An antibody that covers a mixture of charged side chains, nonpolar patches and exposed backbone must bury hydrophobic surface while compensating polar groups for the water they lose. The site considered here, formed by helices and loops of a DUF3791 domain-containing protein from Bacteroides, poses this problem to an antibody Fv.

Target sequence: MEQFSDNEIRYAVNSIAKDIITRLVEVEGLSILEAMRLFIQSETFAKLQNVKTGLVFQSYLYIYSFLENEMKKGISE

Starting Fv: VH: EVQLVESGGGLVQPGGSLRLSCAASGFTSKYFATHWVRQAPGKGLEWVAATSPFLGYTTYADSVKGRFTISADTSKNTAYLQMNSLRAEDTAVYYCARSPLLARFKIEYWGQGTLVTVSS VL: DIQMTQSPSSLSASVGDRVTITCRASQSVDNFLAWYQQKPGKAPKLLIYSATTLQSGVPSRFSGSRSGTDFTLTISSLQPEDFATYYCQQGKSGYTFGQGTKVEIK

Predicted starting complex, target first:
Amino acid sequence: MEQFSDNEIRYAVNSIAKDIITRLVEVEGLSILEAMRLFIQSETFAKLQNVKTGLVFQSYLYIYSFLENEMKKGISE
Amino acid sequence: EVQLVESGGGLVQPGGSLRLSCAASGFTSKYFATHWVRQAPGKGLEWVAATSPFLGYTTYADSVKGRFTISADTSKNTAYLQMNSLRAEDTAVYYCARSPLLARFKIEYWGQGTLVTVSS
Amino acid sequence: DIQMTQSPSSLSASVGDRVTITCRASQSVDNFLAWYQQKPGKAPKLLIYSATTLQSGVPSRFSGSRSGTDFTLTISSLQPEDFATYYCQQGKSGYTFGQGTKVEIK
Repeated sequence: MEQFSDNEIRYAVNSIAKDIITRLVEVEGLSILEAMRLFIQSETFAKLQNVKTGLVFQSYLYIYSFLENEMKKGISE
Repeated sequence: EVQLVESGGGLVQPGGSLRLSCAASGFTSKYFATHWVRQAPGKGLEWVAATSPFLGYTTYADSVKGRFTISADTSKNTAYLQMNSLRAEDTAVYYCARSPLLARFKIEYWGQGTLVTVSS
Repeated sequence: DIQMTQSPSSLSASVGDRVTITCRASQSVDNFLAWYQQKPGKAPKLLIYSATTLQSGVPSRFSGSRSGTDFTLTISSLQPEDFATYYCQQGKSGYTFGQGTKVEIK
């Protein structure tokens, strides 16, 4: 039976979070604290933590695209 | 047709106080930082303060720490700059501006400014 | 604090000239550098961000480049509406503007 434990899921979430936070710092110019606060408070992070969404099984760049869309919602066109 | 409109500028004596407002319209995103940037007559731009309601984060330039307080009322889509213990060197046009959180370094939207004059 | 040293402080140019303005950061700011145009009595307008990326709606005669901590704004063929003051701004650590470069009609 292929099934991931809660610890394995938590490890995967933390690994993806590290990659996303690093990208926010290196590409978007946020400080570490700003990047952590932005991501942890995001709907994208909530979805990442919910294994039913399947995001934890995707690449961090795919998940980052969800964050980009979330942060652009409601920006004036 | 987004717009930032500053108000509350005027003449004030040294040591006095003034509160600036920045009303935003046409913005629907909560994912922004609001900045105050000032420009003394005939001089360059100086960043003053920023607040990010989504992040719960405020920062100040050293020249204004302890005297100025930036705040926001998200229900009114309005930011404020409370200026206390004003000095002659605080005389400037004060701009309200916004940057997206996913590129906070670029200050993309600007108001037209409000003049603050600190003079005896 | 990161200091931004902008040069020249002013220049005179004719319509059609190629104009270059430089900024030097006192330490690395990565690509977190923006360029602004300001006309008298008006708010600054964003031209370039991430050192080289043209803001939407800005004419393609404006370009930005980076070499280490040295940044350049280039106007390939100066137009009458480009006579203004230009500022660089770093956003790596805090927010610091250069002193400005006034571009005047020769």

All structures and outcomes are computed predictions, and none is a laboratory measurement. Numbering is sequential along each chain; antibody residues are marked VH or VL, and unmarked residues belong to the target. Each mutant is built on and compared with the reference, the best design so far, and its changes are kept only where stated.

## Mutant 1

VH T28→Y/Y31→L comes out behind in the prediction. In CDR-H1, VH Y28 keeps the backbone pairing with G74 but loses the threonine's side-chain hydrogen bond to it. VH L31 still lies against M71 but gives up the tyrosine's packing and hydrogen bond with E70. New contacts nearby with I75 and S76 apparently do not compensate.

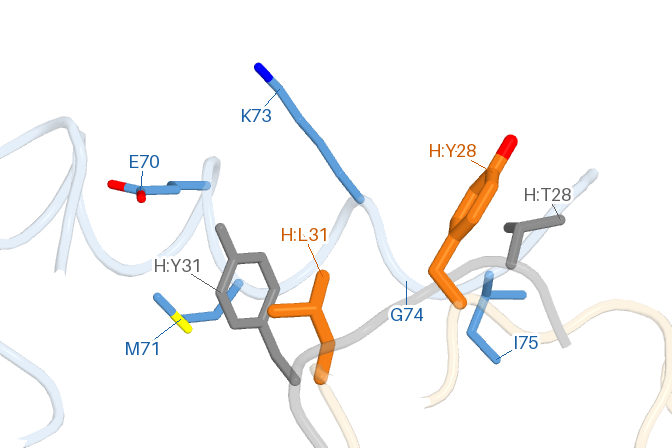
VH T28→Y/Y31→L near E70, M71 and G74, with old side chains gray, new ones orange and target residues blue. Dashes in these pictures mark polar contacts in a single prediction; the description keeps to bonds found in a majority of the models.

## Mutant 2

VH S29→F/VL F32→Q is computed to be strongly unfavorable. In the reference, VH S29 sits against G74 and I75, while VL F32 covers V27, E28 and G29. The mutant cannot be placed reliably on the target, so its contacts offer no explanation.

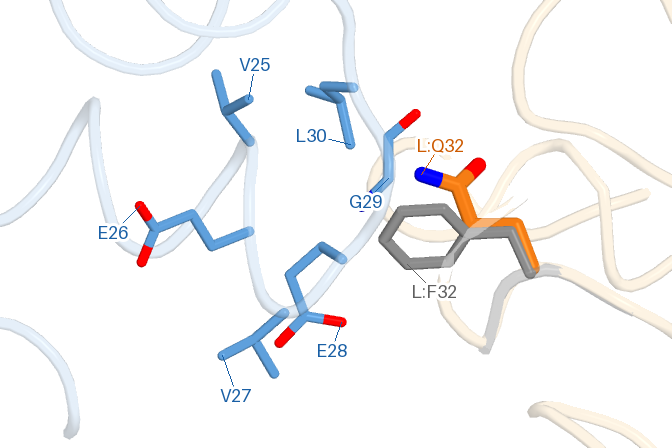
VL F32→Q beside V27, E28 and G29, with the mutant superimposed on the reference pose.

## Mutant 3

VH F54→Y/Y57→T is expected to help, and both CDR-H2 changes are kept. VH Y54 preserves the ring's packing against L38 and Q41, and its hydroxyl adds hydrogen bonds to the backbone of L38 and S42. VH T57 only grazes E34, where the tyrosine packed, so the new hydroxyl at VH 54 is the likelier source of the gain.

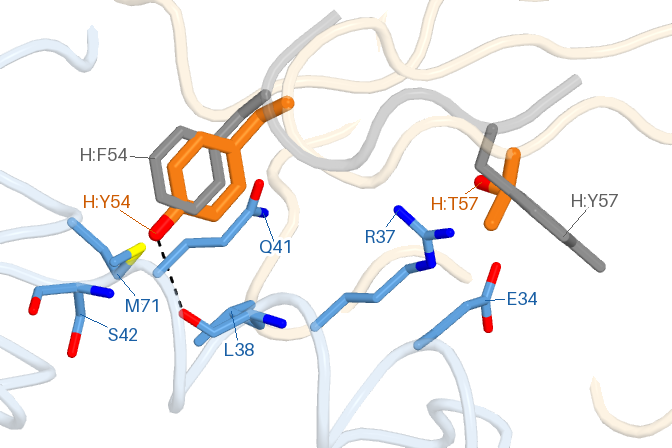
VH F54→Y/Y57→T with E34, L38, Q41 and S42.

## Mutant 4

VH Y31→V/T57→V/L102→I is expected to hurt. VH V57 rests against E34, and VH I102 in CDR-H3 adds L24 and L67 to the leucine's partners, E28, E68 and M71. VH V31, however, reaches only M71, and losing E70 may outweigh the added packing.

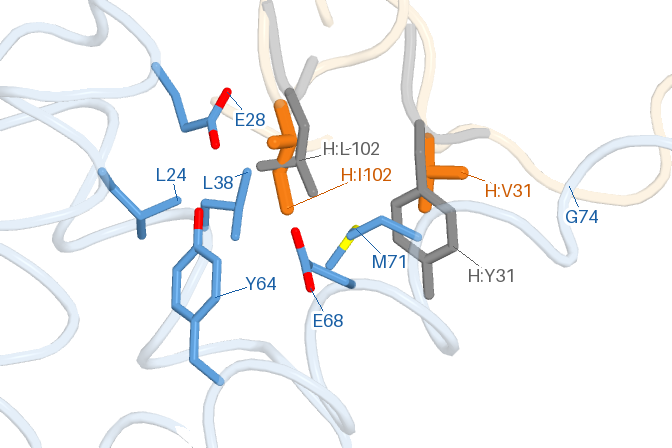
VH Y31→V/L102→I with L24, E28, E68 and M71.

## Mutant 5

With VH S29→N/P100→K/R104→K, the design comes out ahead in the prediction and becomes the reference. VH N29 trades a backbone pairing with G74 for a side-chain hydrogen bond to the K73 backbone. VH K100 reaches I75, whereas the proline had no lasting contact. VH K104 retains the salt bridge to E34 and exchanges a hydrogen bond to the G29 backbone for packing against L30. Any of the three could contribute.

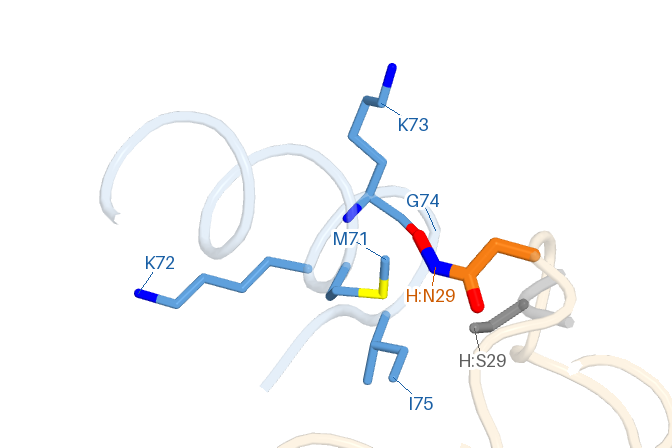
VH S29→N beside K73, G74 and I75.

## Mutant 6

VH L55→Y/L102→S falls far behind in the prediction. VH L102 fits against M71, E28 and E68, a surface that the small, polar serine merely brushes. VH Y55 gains a hydrogen bond to the E34 backbone but leaves L38, and neighboring VH Y54 loses contacts with L38 and Q41. Poorer nonpolar burial at both positions is a plausible cause.

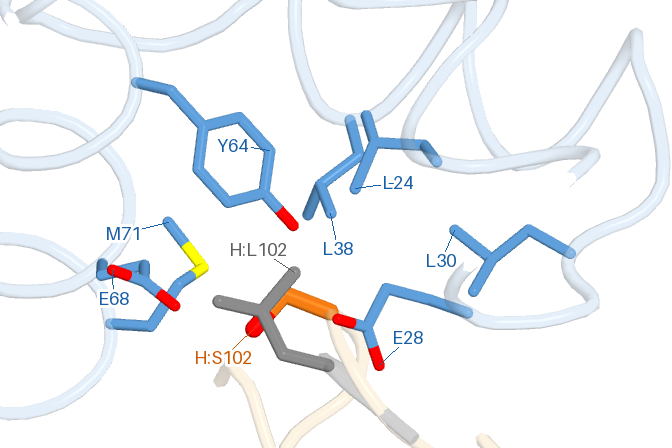
VH L102→S among L24, E28, E68 and M71.

## Mutant 7

The combination VH T28→K/VH K100→P/VL K92→Y is computed to be unfavorable. VH K28 keeps the backbone pairing with G74 but lacks the threonine's hydroxyl bond, and restoring proline at VH 100 removes the contact with I75. VL 92 engages the target in neither form, which points to the VH changes.

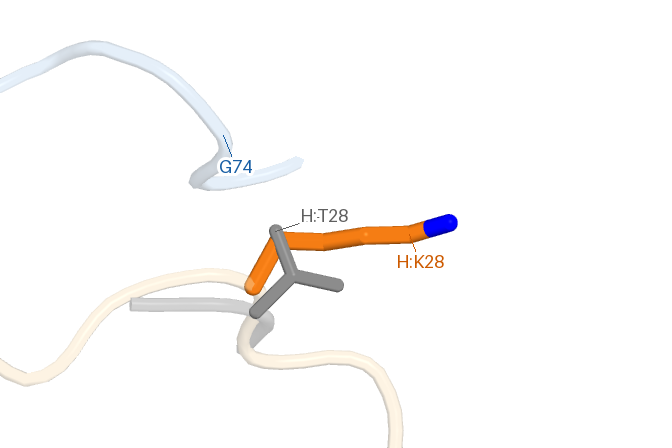
VH T28→K beside G74.

## Mutant 8

VH Y31→N/Y54→Q is expected to hurt considerably. VH N31 keeps M71 but loses E70. VH Q54 only skims Q41, giving up the ring's packing and the hydrogen bonds to the L38 and S42 backbone. Amides can form hydrogen bonds, but here they seem to lack the reach and broad face of tyrosine.

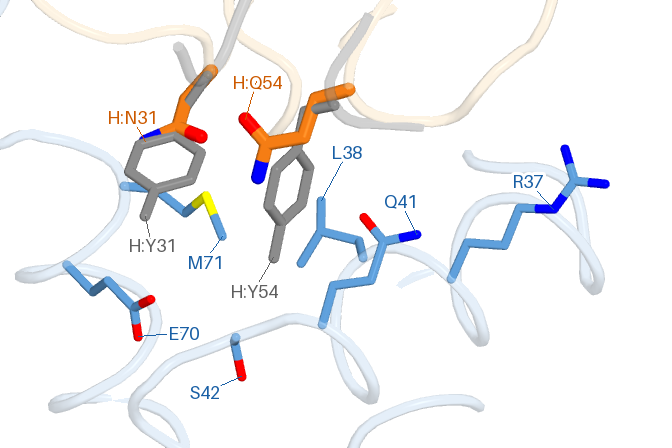
VH Y31→N/Y54→Q with L38, Q41, S42, E70 and M71.

## Mutant 9

VH N29→Q/F32→M comes out about level in the prediction and is not kept. VH Q29 lets go of K73 and G74, and VH Y31 loses its hydrogen bond to E70. Meanwhile VH M32, at a previously disengaged position, joins VH F27 against I75. The new packing may offset the lost polar contacts.

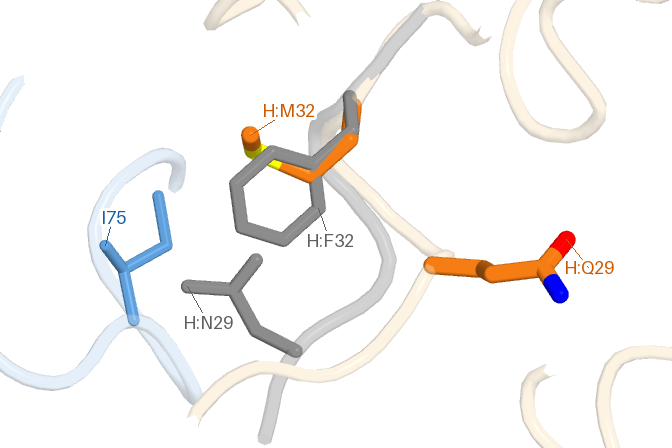
VH N29→Q/F32→M near I75, with the reference superimposed on the mutant pose.

## Mutant 10

VH T34→S/A103→K is computed to be favorable, and both changes enter the reference. VH A103 meets E28 only through its backbone, whereas lysine adds a salt bridge, packing and a backbone pairing. VH K100 also gains a salt bridge to E77. VH 34 has no stable target contact before or after, so better charge pairing probably explains the gain.

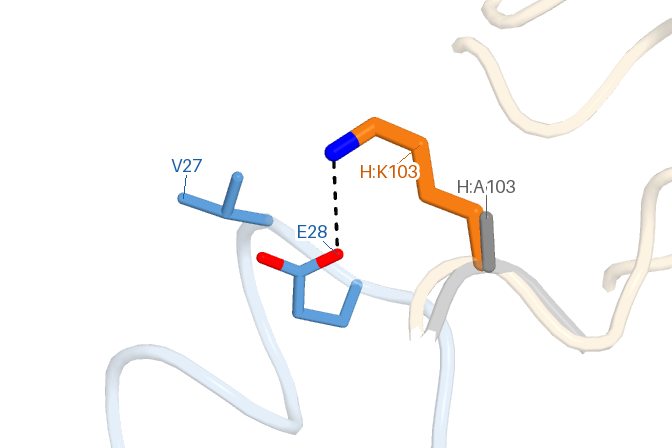
VH A103→K beside V27 and E28.

## Mutant 11

VH K100→H/L101→S puts the design far behind in the prediction. VH H100 leaves I75 and the E77 salt bridge for packing and a hydrogen bond with M71. VH S101 makes only glancing contact with L38, which the leucine covered. A charge pair and a hydrophobic contact disappear together, and either may matter.

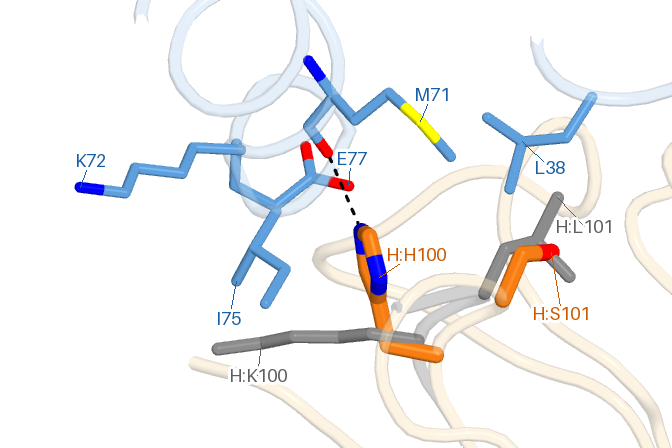
VH K100→H/L101→S with L38, M71, I75 and E77.

## Mutant 12

For VH Y31→T/Y54→F, the computed effect is strongly unfavorable. VH F54 still packs against L38 and Q41 but has no hydroxyl to bond to the backbone there. VH T31 finds the K73 backbone but loses E70. The result fits a role for the VH Y54 hydroxyl, as in mutant 3, without isolating it.

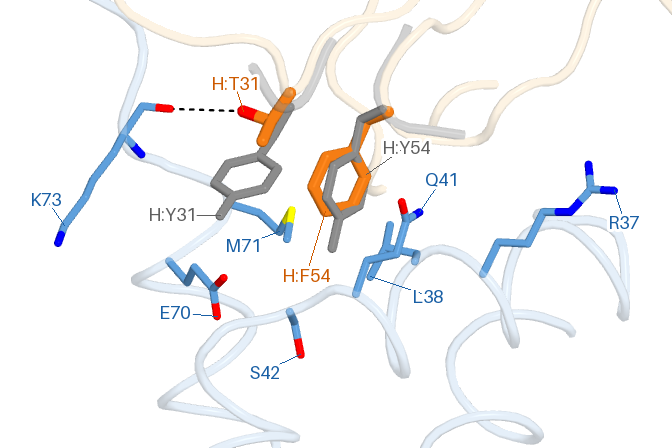
VH Y31→T/Y54→F with L38, Q41, S42, E70 and K73.

## Mutant 13

VH N29→G/L101→S is expected to hurt substantially. Glycine removes the asparagine's hydrogen bonds to the M71 and K73 backbone, serine again loosens the contact with L38, and the VH K100 salt bridge to E77 is lost. Because mutant 9 tolerates a disengaged VH 29, the missing leucine is the stronger suspect.

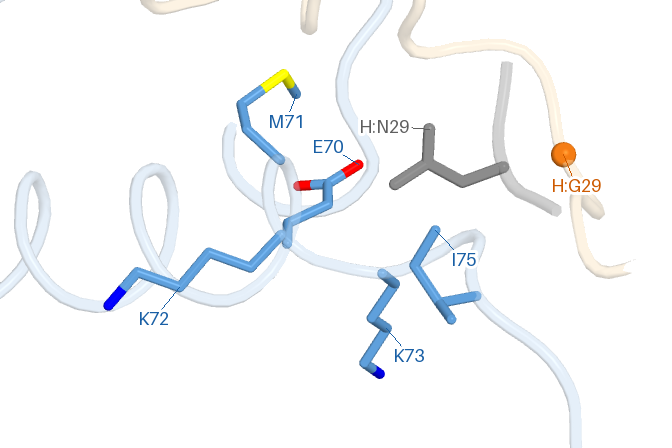
VH N29→G beside M71, K72 and K73.

## Mutant 14

VH L101→F/K103→R comes out behind in the prediction. Both positions keep their contacts, with L38 and E28 respectively, so these do not explain the result. Elsewhere, VH Y54 loses hydrogen bonds to L38 and S42, and VH K100 loses E77, suggesting that the larger side chains shift the interface.

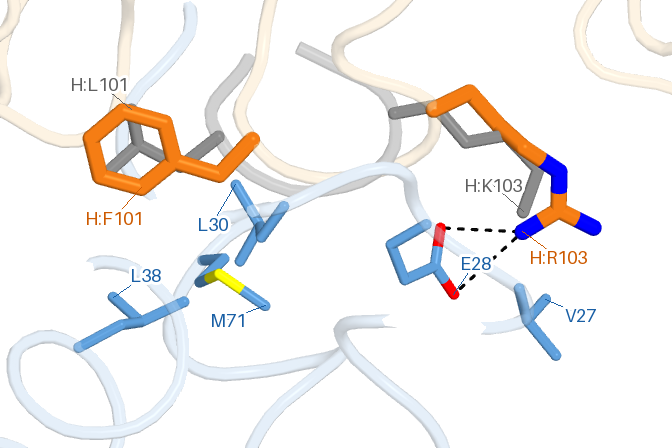
VH L101→F/K103→R with E28, L30, L38 and M71.

## Mutant 15

VH Y31→I/K103→H/K104→N is computed to be highly unfavorable. Replacing the lysines with largely neutral side chains removes the salt bridges to E28 and E34, while VH I31 keeps M71 but not E70. Weaker engagement of these glutamates is the likely cost.

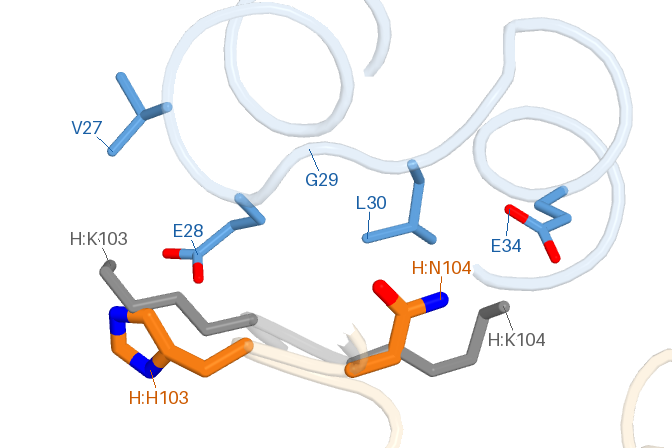
VH K103→H/K104→N with E28, G29, L30 and E34.

## Final design and site preferences

Mutant 10 is the best design overall and comes out far ahead of the start, with a confidently predicted interface. It carries VH S29→N/T34→S/F54→Y/Y57→T/P100→K/A103→K/R104→K.

Final Fv: VH: EVQLVESGGGLVQPGGSLRLSCAASGFTNKYFASHWVRQAPGKGLEWVAATSPYLGTTTYADSVKGRFTISADTSKNTAYLQMNSLRAEDTAVYYCARSKLLKKFKIEYWGQGTLVTVSS VL: DIQMTQSPSSLSASVGDRVTITCRASQSVDNFLAWYQQKPGKAPKLLIYSATTLQSGVPSRFSGSRSGTDFTLTISSLQPEDFATYYCQQGKSGYTFGQGTKVEIK

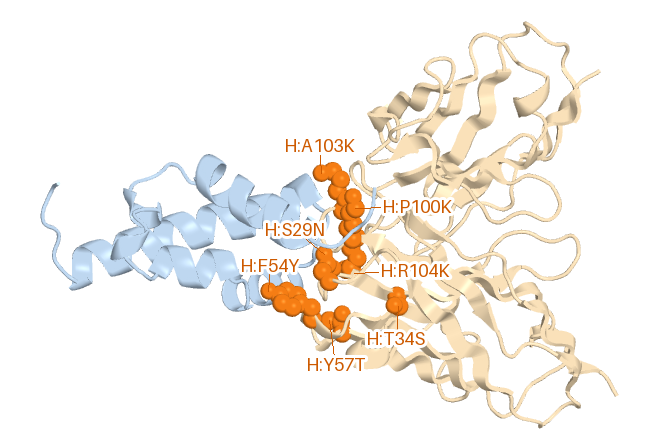
The final complex, with the target pale blue, the Fv pale orange and side chains that differ from the start as orange spheres.

Because every mutant combines changes, preferences at single positions remain inferences. The predictions favor a nonpolar center, with leucines at VH 55, 101 and 102 covering L38 and M71, bordered by lysines at VH 100, 103 and 104 that pair with E77, E28 and E34. They also favor tyrosine at VH 54, bonding to the backbone of L38, Q41 and S42, and at VH 31, where spanning E70 and M71 may matter more than the hydrogen bond. Threonine at VH 28 suits the exposed G74 backbone, while VH 29 appears to accept several polar residues. The predictions disfavor designs that put serine in the nonpolar center, enlarge its leucines to aromatics, remove the CDR-H3 positive charges or replace either tyrosine.